Scientist: I have a nanobody modelled against a bacterial PTS EIIB type-2 domain-containing protein, with both chains numbered sequentially.

Target: MKILAVCGSGLGSSFMLEMNVQQILGELGVSGIEVEHSDLSSATPDSADLFIAAKDIAEGMGHLGEVIVIESIIDMDGLRAKLKEVLAQKGLL

Starting nanobody: DVQLQESGGGSVQAGGSLTLSCTASGLTSSGVFFGWYRQAPGKERELIATILDDGTTLYKDSVQGRFIITRDNTGDNTKSTVTLQMNRLKPEDTAVYYCNTKDRTTRKPTWGQGTRVTVSS

In silico complex, binder last:
Amino acid sequence: MKILAVCGSGLGSSFMLEMNVQQILGELGVSGIEVEHSDLSSATPDSADLFIAAKDIAEGMGHLGEVIVIESIIDMDGLRAKLKEVLAQKGLL
Amino acid sequence: DVQLQESGGGSVQAGGSLTLSCTASGLTSSGVFFGWYRQAPGKERELIATILDDGTTLYKDSVQGRFIITRDNTGDNTKSTVTLQMNRLKPEDTAVYYCNTKDRTTRKPTWGQGTRVTVSS
Repeated sequence: MKILAVCGSGLGSSFMLEMNVQQILGELGVSGIEVEHSDLSSATPDSADLFIAAKDIAEGMGHLGEVIVIESIIDMDGLRAKLKEVLAQKGLL
Repeated sequence: DVQLQESGGGSVQAGGSLTLSCTASGLTSSGVFFGWYRQAPGKERELIATILDDGTTLYKDSVQGRFIITRDNTGDNTKSTVTLQMNRLKPEDTAVYYCNTKDRTTRKPTWGQGTRVTVSS
């Protein structure tokens, strides 16, 4: 399974989101998930199985498939809750 | 090896200010991100402020407008100083404050040992 963290034009912010996802996966004890980062213009439906973006970026991701929408890339609690829900639904927890 | 040293913690009355410093050494990359976390008694460690390698700052809502993260980028790629200016402190800001780096090249985080901040009402 591959997760893609997506931000607007700043690769620094998408890398930060990727690292936050990696940190939470470590906290949850989940392994075997590939996590990468991208800007929105480079993302395609084939880029990943699951996408994560802040609300304003996610509005432009309607054709990419399954998108986890978060309020802010610094909101670790919100990201953790949504990742737990989605991974449990997929049987990956 | 990256080493982090936090300093500037202490006791202050509500409404006061403190400035925390984080001195990083042994940096081998220009792609280093810094974050400040805090852990209050009986609570989990939370990320409250971060500064990206391009200078962009992000804050948790609970500290937005009161805390300012800055980074000294003066010329030496092996060392950096990151500062957290904390204003209008409240008793709920009482916590151990931790500096953290994330390196774009190694993708490995490094943590400091923490500095204690106590805010009295």

How does it sit?

Colleague: The structures and binding outcomes here all come from computation, with nothing measured. The nanobody's Phe33, Thr50, Leu52, Lys102 and Arg104 cover a largely helical patch including the target's Phe15, Met16 and Met19. Its Leu47 and Leu58 meet the target's Ile73, Ile74 and Met76. Binder Tyr37 hydrogen-bonds to target Gln23, while binder Lys60 and Arg107 form salt bridges with target Asp77 and Glu18, respectively.

Scientist: What is the expected affinity change for the R104Y mutant?

Colleague: None to speak of. In CDR3, arginine touches the target's Phe15, and tyrosine also reaches Leu11 and His37. The binder's Tyr37 loses its hydrogen bond, though, which may cancel the gain. The starting design remains the parent, the best so far.

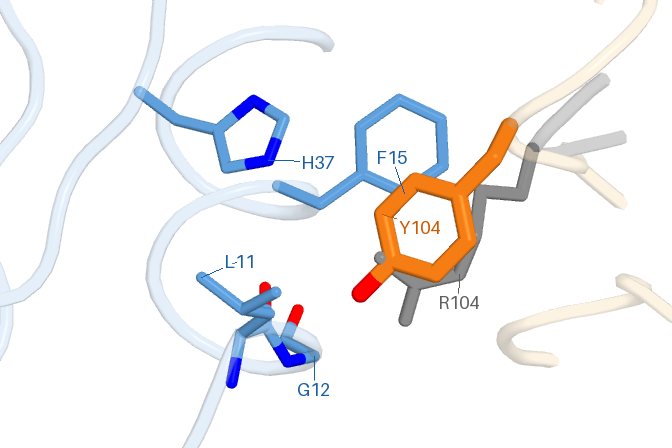
R104Y near target Leu11, Gly12, Phe15 and His37, with the old side chain gray, the new one orange and target residues blue. Dashes in these pictures mark polar contacts in a single prediction; the text goes by what most predictions agree on, which may be fewer bonds.

Scientist: Which direction does predicted binding move with T50S/K102R?

Colleague: Downward. In the parent, CDR2's Thr50 rests against target Met16 and CDR3's Lys102 against Met19. The mutant can't be placed reliably, so either the lost methyl group or the bulkier arginine could be responsible.

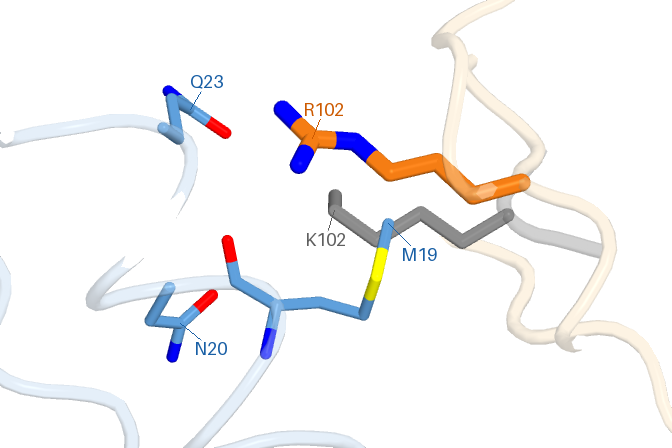
K102R laid onto the parent's pose, near target Met19, Asn20 and Gln23.

Scientist: Is Y59I/R107K predicted to be a stronger binder?

Colleague: No, it binds about as well, so the parent stays. CDR2's position 59 only grazes target Ile74 either way. In CDR3, Lys107 keeps arginine's contacts with target Phe15 and Glu18 and adds a salt bridge to Glu36, while binder Arg104 reaches Leu11. The extra contacts bring no clear benefit.

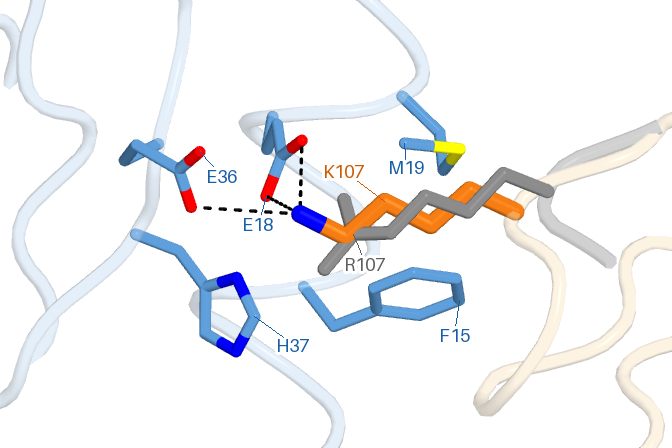
R107K near target Phe15, Glu18, Met19, Glu36 and His37.

Scientist: I need a binder at least as good as the parent. Is T50N expected to clear that bar?

Colleague: No, it falls short. Threonine's contact with target Met16 gives way to an uncertain pose. A polar amide probably suits that greasy neighbor less than a small side chain carrying a methyl group.

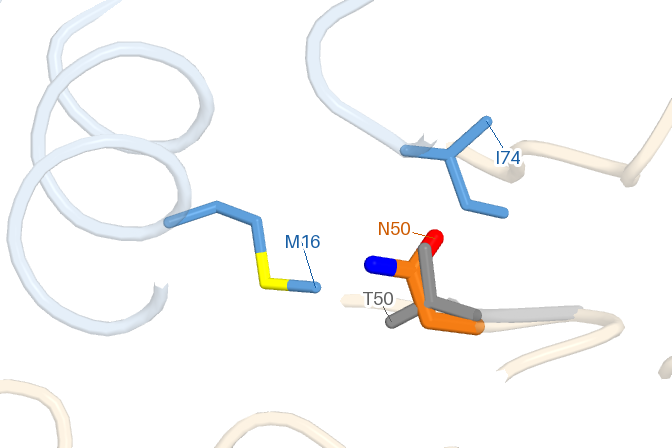
T50N laid onto the parent's pose, near target Met16 and Ile74.

Scientist: What affinity change is expected for F33Y/R107K?

Colleague: An increase, making this the new parent. In CDR1, Tyr33 keeps phenylalanine's contacts with target Phe15 and Met16 but trades Gly12 for Met19. Lys107 pairs with target Glu18 and Glu36 and touches Phe15 and Met19. Binder Lys102 gains Phe15, while Lys60 loses its salt bridge. The earlier mutant carrying R107K was neutral, which hints at the tyrosine, but neither replacement is isolated.

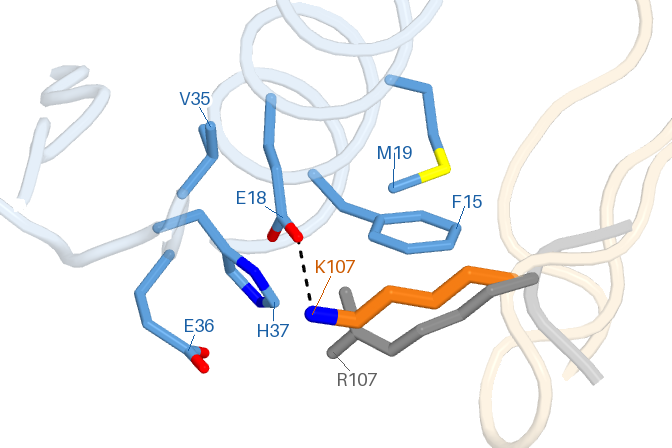
R107K near target Phe15, Glu18, Met19, Val35, Glu36 and His37.

Scientist: Which way does modelled binding go with K102M?

Colleague: Downward. Methionine touches target Phe15 and Met19 just as lysine does, but the binder's Lys107 loses its salt bridge to Glu36. That indirect loss may be the cost, and a more hydrophobic side chain doesn't make up for it.

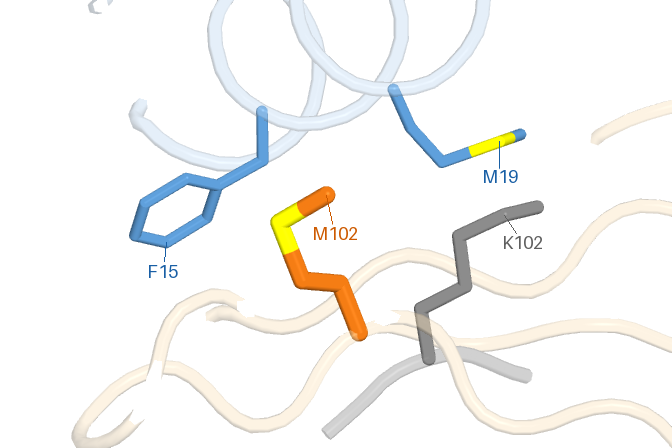
K102M near target Phe15 and Met19.

Scientist: Is Y33D a stronger binder in the predictions?

Colleague: No, it's far weaker. Tyrosine lies across target Phe15, Met16 and Met19, whereas the aspartate mutant has no dependable placement. Swapping a broad ring for a short, charged group likely removes packing and puts a charge where water can't easily reach it.

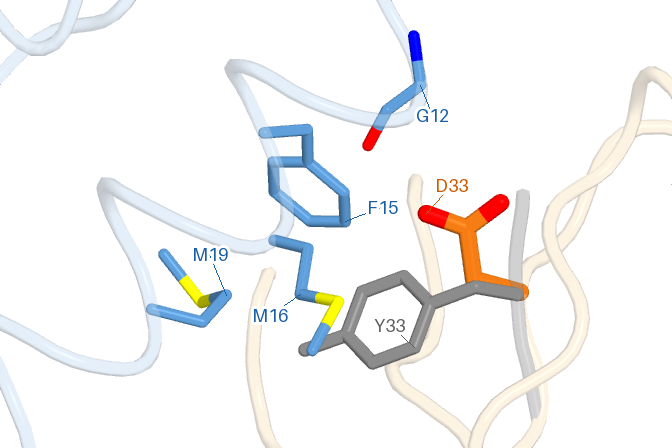
Y33D laid onto the parent's pose, near target Gly12, Phe15, Met16 and Met19.

Scientist: Is D53H/L58I predicted to at least match the parent?

Colleague: No, it falls far short. Both positions are in CDR2, where Asp53 skims target Gly12 and Leu58 nestles against Ile73 and Ile74. The mutant's pose is unreliable. Isoleucine branches closer to the backbone and may fit badly, but the histidine could equally be the problem.

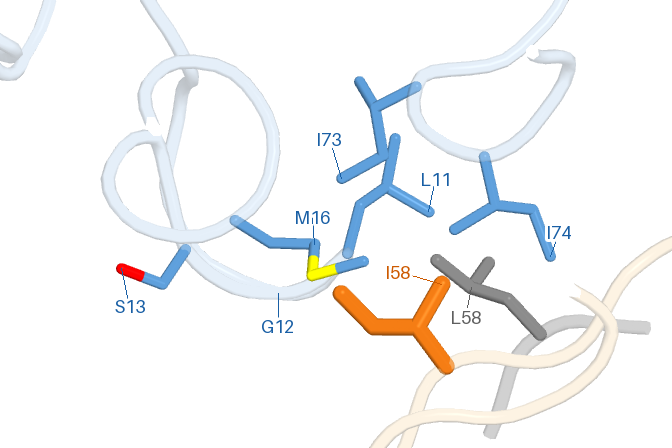
L58I near target Leu11, Gly12, Ser13, Met16, Ile73 and Ile74.

Scientist: What should happen to computed affinity with D103V?

Colleague: A large decrease. Asp103 in CDR3 hardly meets target Phe15, yet valine leaves the binding mode uncertain. The contacts don't explain this; perhaps aspartate helps shape the loop.

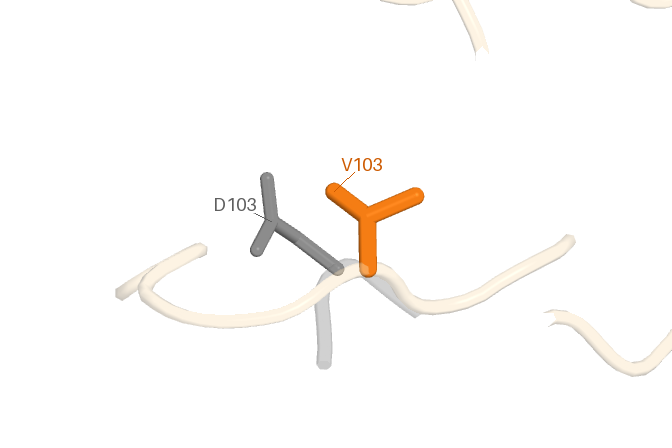
D103V laid onto the parent's pose, with no target residue close enough to draw.

Scientist: Where does T50P take predicted binding?

Colleague: Sharply downward. Threonine sits against target Met16, and with proline no convincing complex emerges. Proline restricts the backbone and cannot donate a backbone hydrogen bond, so it may distort this part of CDR2.

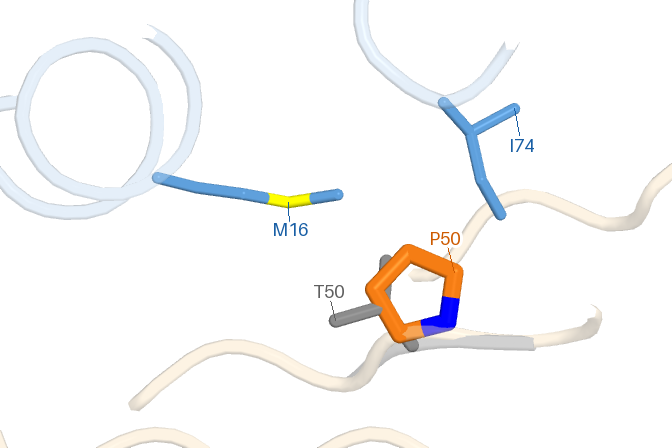
T50P laid onto the parent's pose, near target Met16 and Ile74.

Scientist: On the current parent, is R104Y predicted to bind more strongly?

Colleague: Yes, and it becomes the parent. Here arginine only brushes target Phe15 and His37. Tyrosine settles against both, reaches Leu11 and hydrogen-bonds to His37. The same replacement was neutral in the starting design, so its value seems to depend on the surrounding residues.

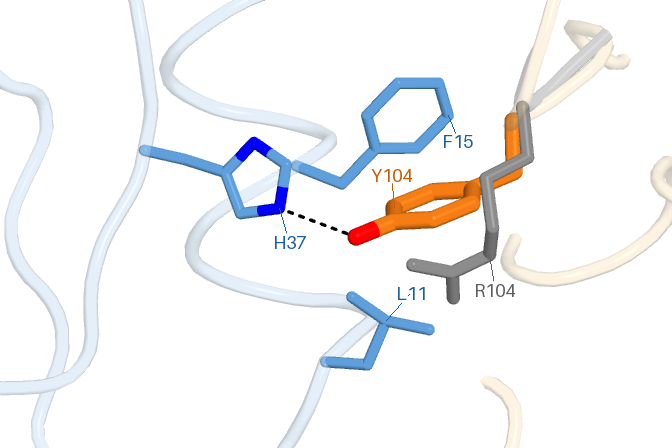
R104Y near target Leu11, Phe15 and His37.

Scientist: Does L58E hold the parent's level of modelled binding?

Colleague: No, it falls well below. Leucine meets target Ile73 and Ile74, while the glutamate mutant finds no trustworthy pose. Those isoleucines offer nothing to balance a charge, which plausibly explains the loss.

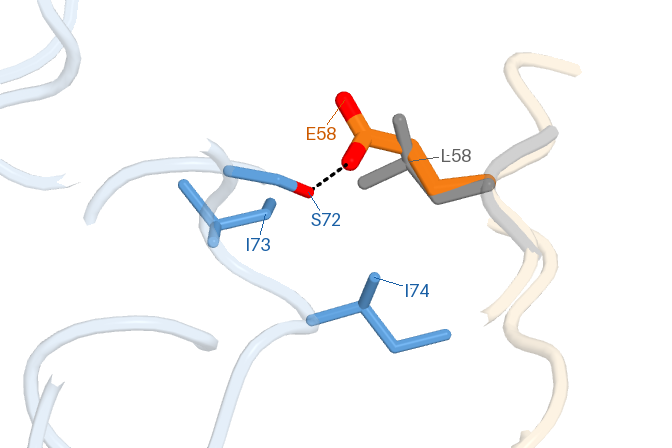
L58E near target Ser72, Ile73 and Ile74.

Scientist: What is the expected affinity change for V32K/K102A?

Colleague: An increase, and both replacements carry forward. In CDR1, Lys32 keeps valine's contact with target Phe15 but gives up Leu11. Ala102 still touches Phe15 and Met19 despite its size. Binder Tyr37 regains its hydrogen bond to Gln23 and Leu47 reaches Met16, while Leu52 leaves Gly12 and Lys107 leaves Met19. Alanine may let the surfaces settle together, but the replacements can't be credited separately.

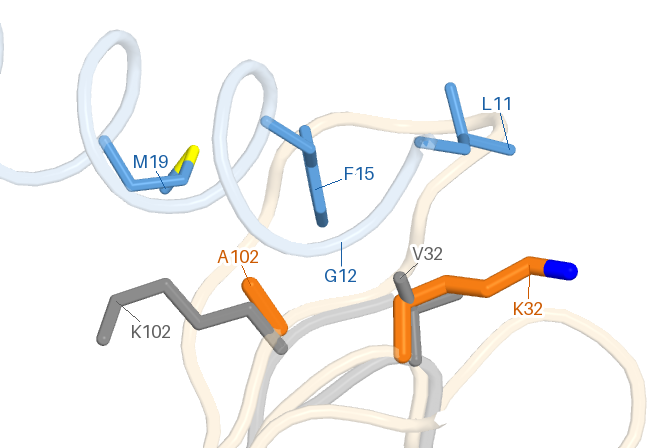
V32K/K102A near target Leu11, Gly12, Phe15 and Met19.

Scientist: Which direction does computed binding move with Y33P?

Colleague: Steeply downward. Proline touches target Gly12 and Met16 but loses tyrosine's hold on Phe15 and Met19, and the pose shifts. Binder Leu47 and Thr50 leave Met16, Tyr37 swaps Gln23 for Asn20 and Met76, and binder Glu44 approaches the like-charged target Glu27. The aromatic ring seems to anchor the whole arrangement.

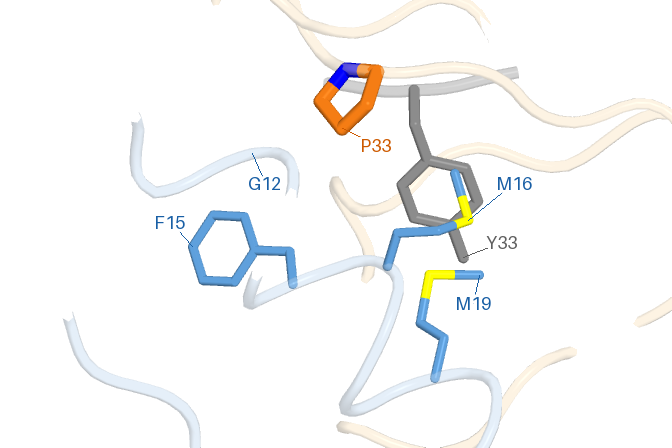
Y33P near target Gly12, Phe15, Met16 and Met19.

Scientist: Is Y33M/P109L expected to be a stronger binder?

Colleague: No, a much weaker one. Met33 touches the same target residues as tyrosine, and CDR3's Leu109 reaches Met19 and Gln23, where proline only grazes Met19. Binder Glu44 gains a salt bridge to target Arg80, and Leu52 and Leu58 take over Met16 from Leu47, while Lys107 loses Phe15. These contacts don't account for so large a drop. Losing either the flat ring or proline's rigidity might.

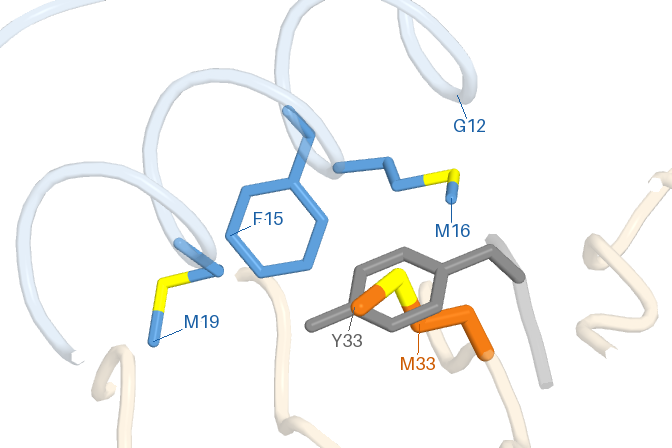
Y33M near target Gly12, Phe15, Met16 and Met19.

Scientist: If the parent's predicted affinity is the bar, does Y104F clear it?

Colleague: Yes, it matches it, though the parent keeps its tyrosine. Phenylalanine retains target Phe15 and His37 but loses Leu11 and the hydrogen bond. That suggests the ring matters more than the hydroxyl.

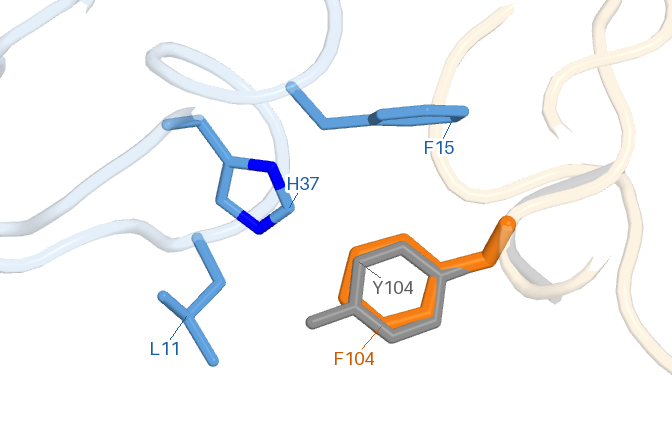
Y104F near target Leu11, Phe15 and His37.

Scientist: What affinity change is predicted for K32L?

Colleague: An increase, so leucine carries forward. Lysine touches only target Phe15, while leucine also recovers the Leu11 contact that valine had. An uncharged, branched side chain probably suits these hydrophobic neighbors better.

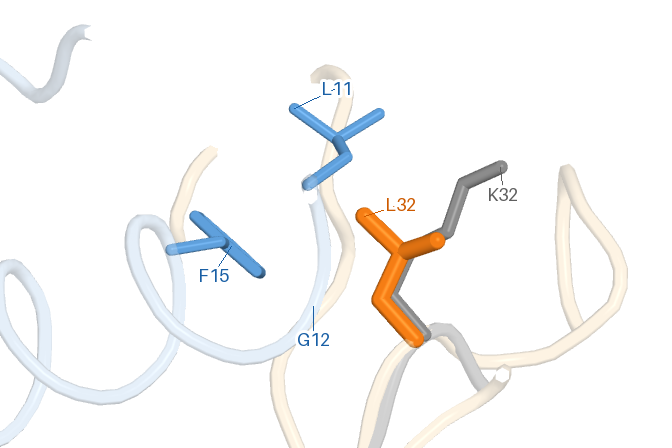
K32L near target Leu11, Gly12 and Phe15.

Scientist: Which design is best overall?

Colleague: That last mutant, which is V32L/F33Y/K102A/R104Y/R107K relative to the start. It is predicted to bind far better than the starting nanobody, and its interface is modelled with confidence.

Final nanobody: DVQLQESGGGSVQAGGSLTLSCTASGLTSSGLYFGWYRQAPGKERELIATILDDGTTLYKDSVQGRFIITRDNTGDNTKSTVTLQMNRLKPEDTAVYYCNTADYTTKKPTWGQGTRVTVSS

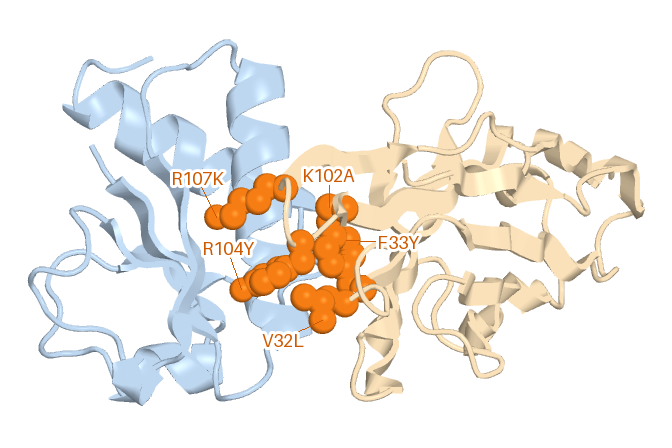
The final complex, with the target pale blue, the binder pale orange and side chains that differ from the start as orange spheres.

Scientist: So what does this target want from a binder?

Colleague: The predictions favor close, largely hydrophobic coverage of the target's Leu11, Phe15, Met16 and Met19. On the binder, that means aromatic rings at 33 and 104 and leucine at 32. Alanine is enough at 102, although it only appears as part of a paired change. Thr50 is best kept against target Met16, and Leu58 against Ile73 and Ile74, with Leu47 and Leu52 alongside.

Around that core, the best model has binder Lys107 pairing with target Glu18 and Glu36, Lys60 with Asp77, and Tyr37 with Gln23, though none of these is shown to be essential.

The predictions argue against acidic residues at binder positions 33 and 58, proline at 33 or 50, asparagine at 50 and methionine at 102. They also favor leaving Asp103 alone, even though it makes so little contact with the target.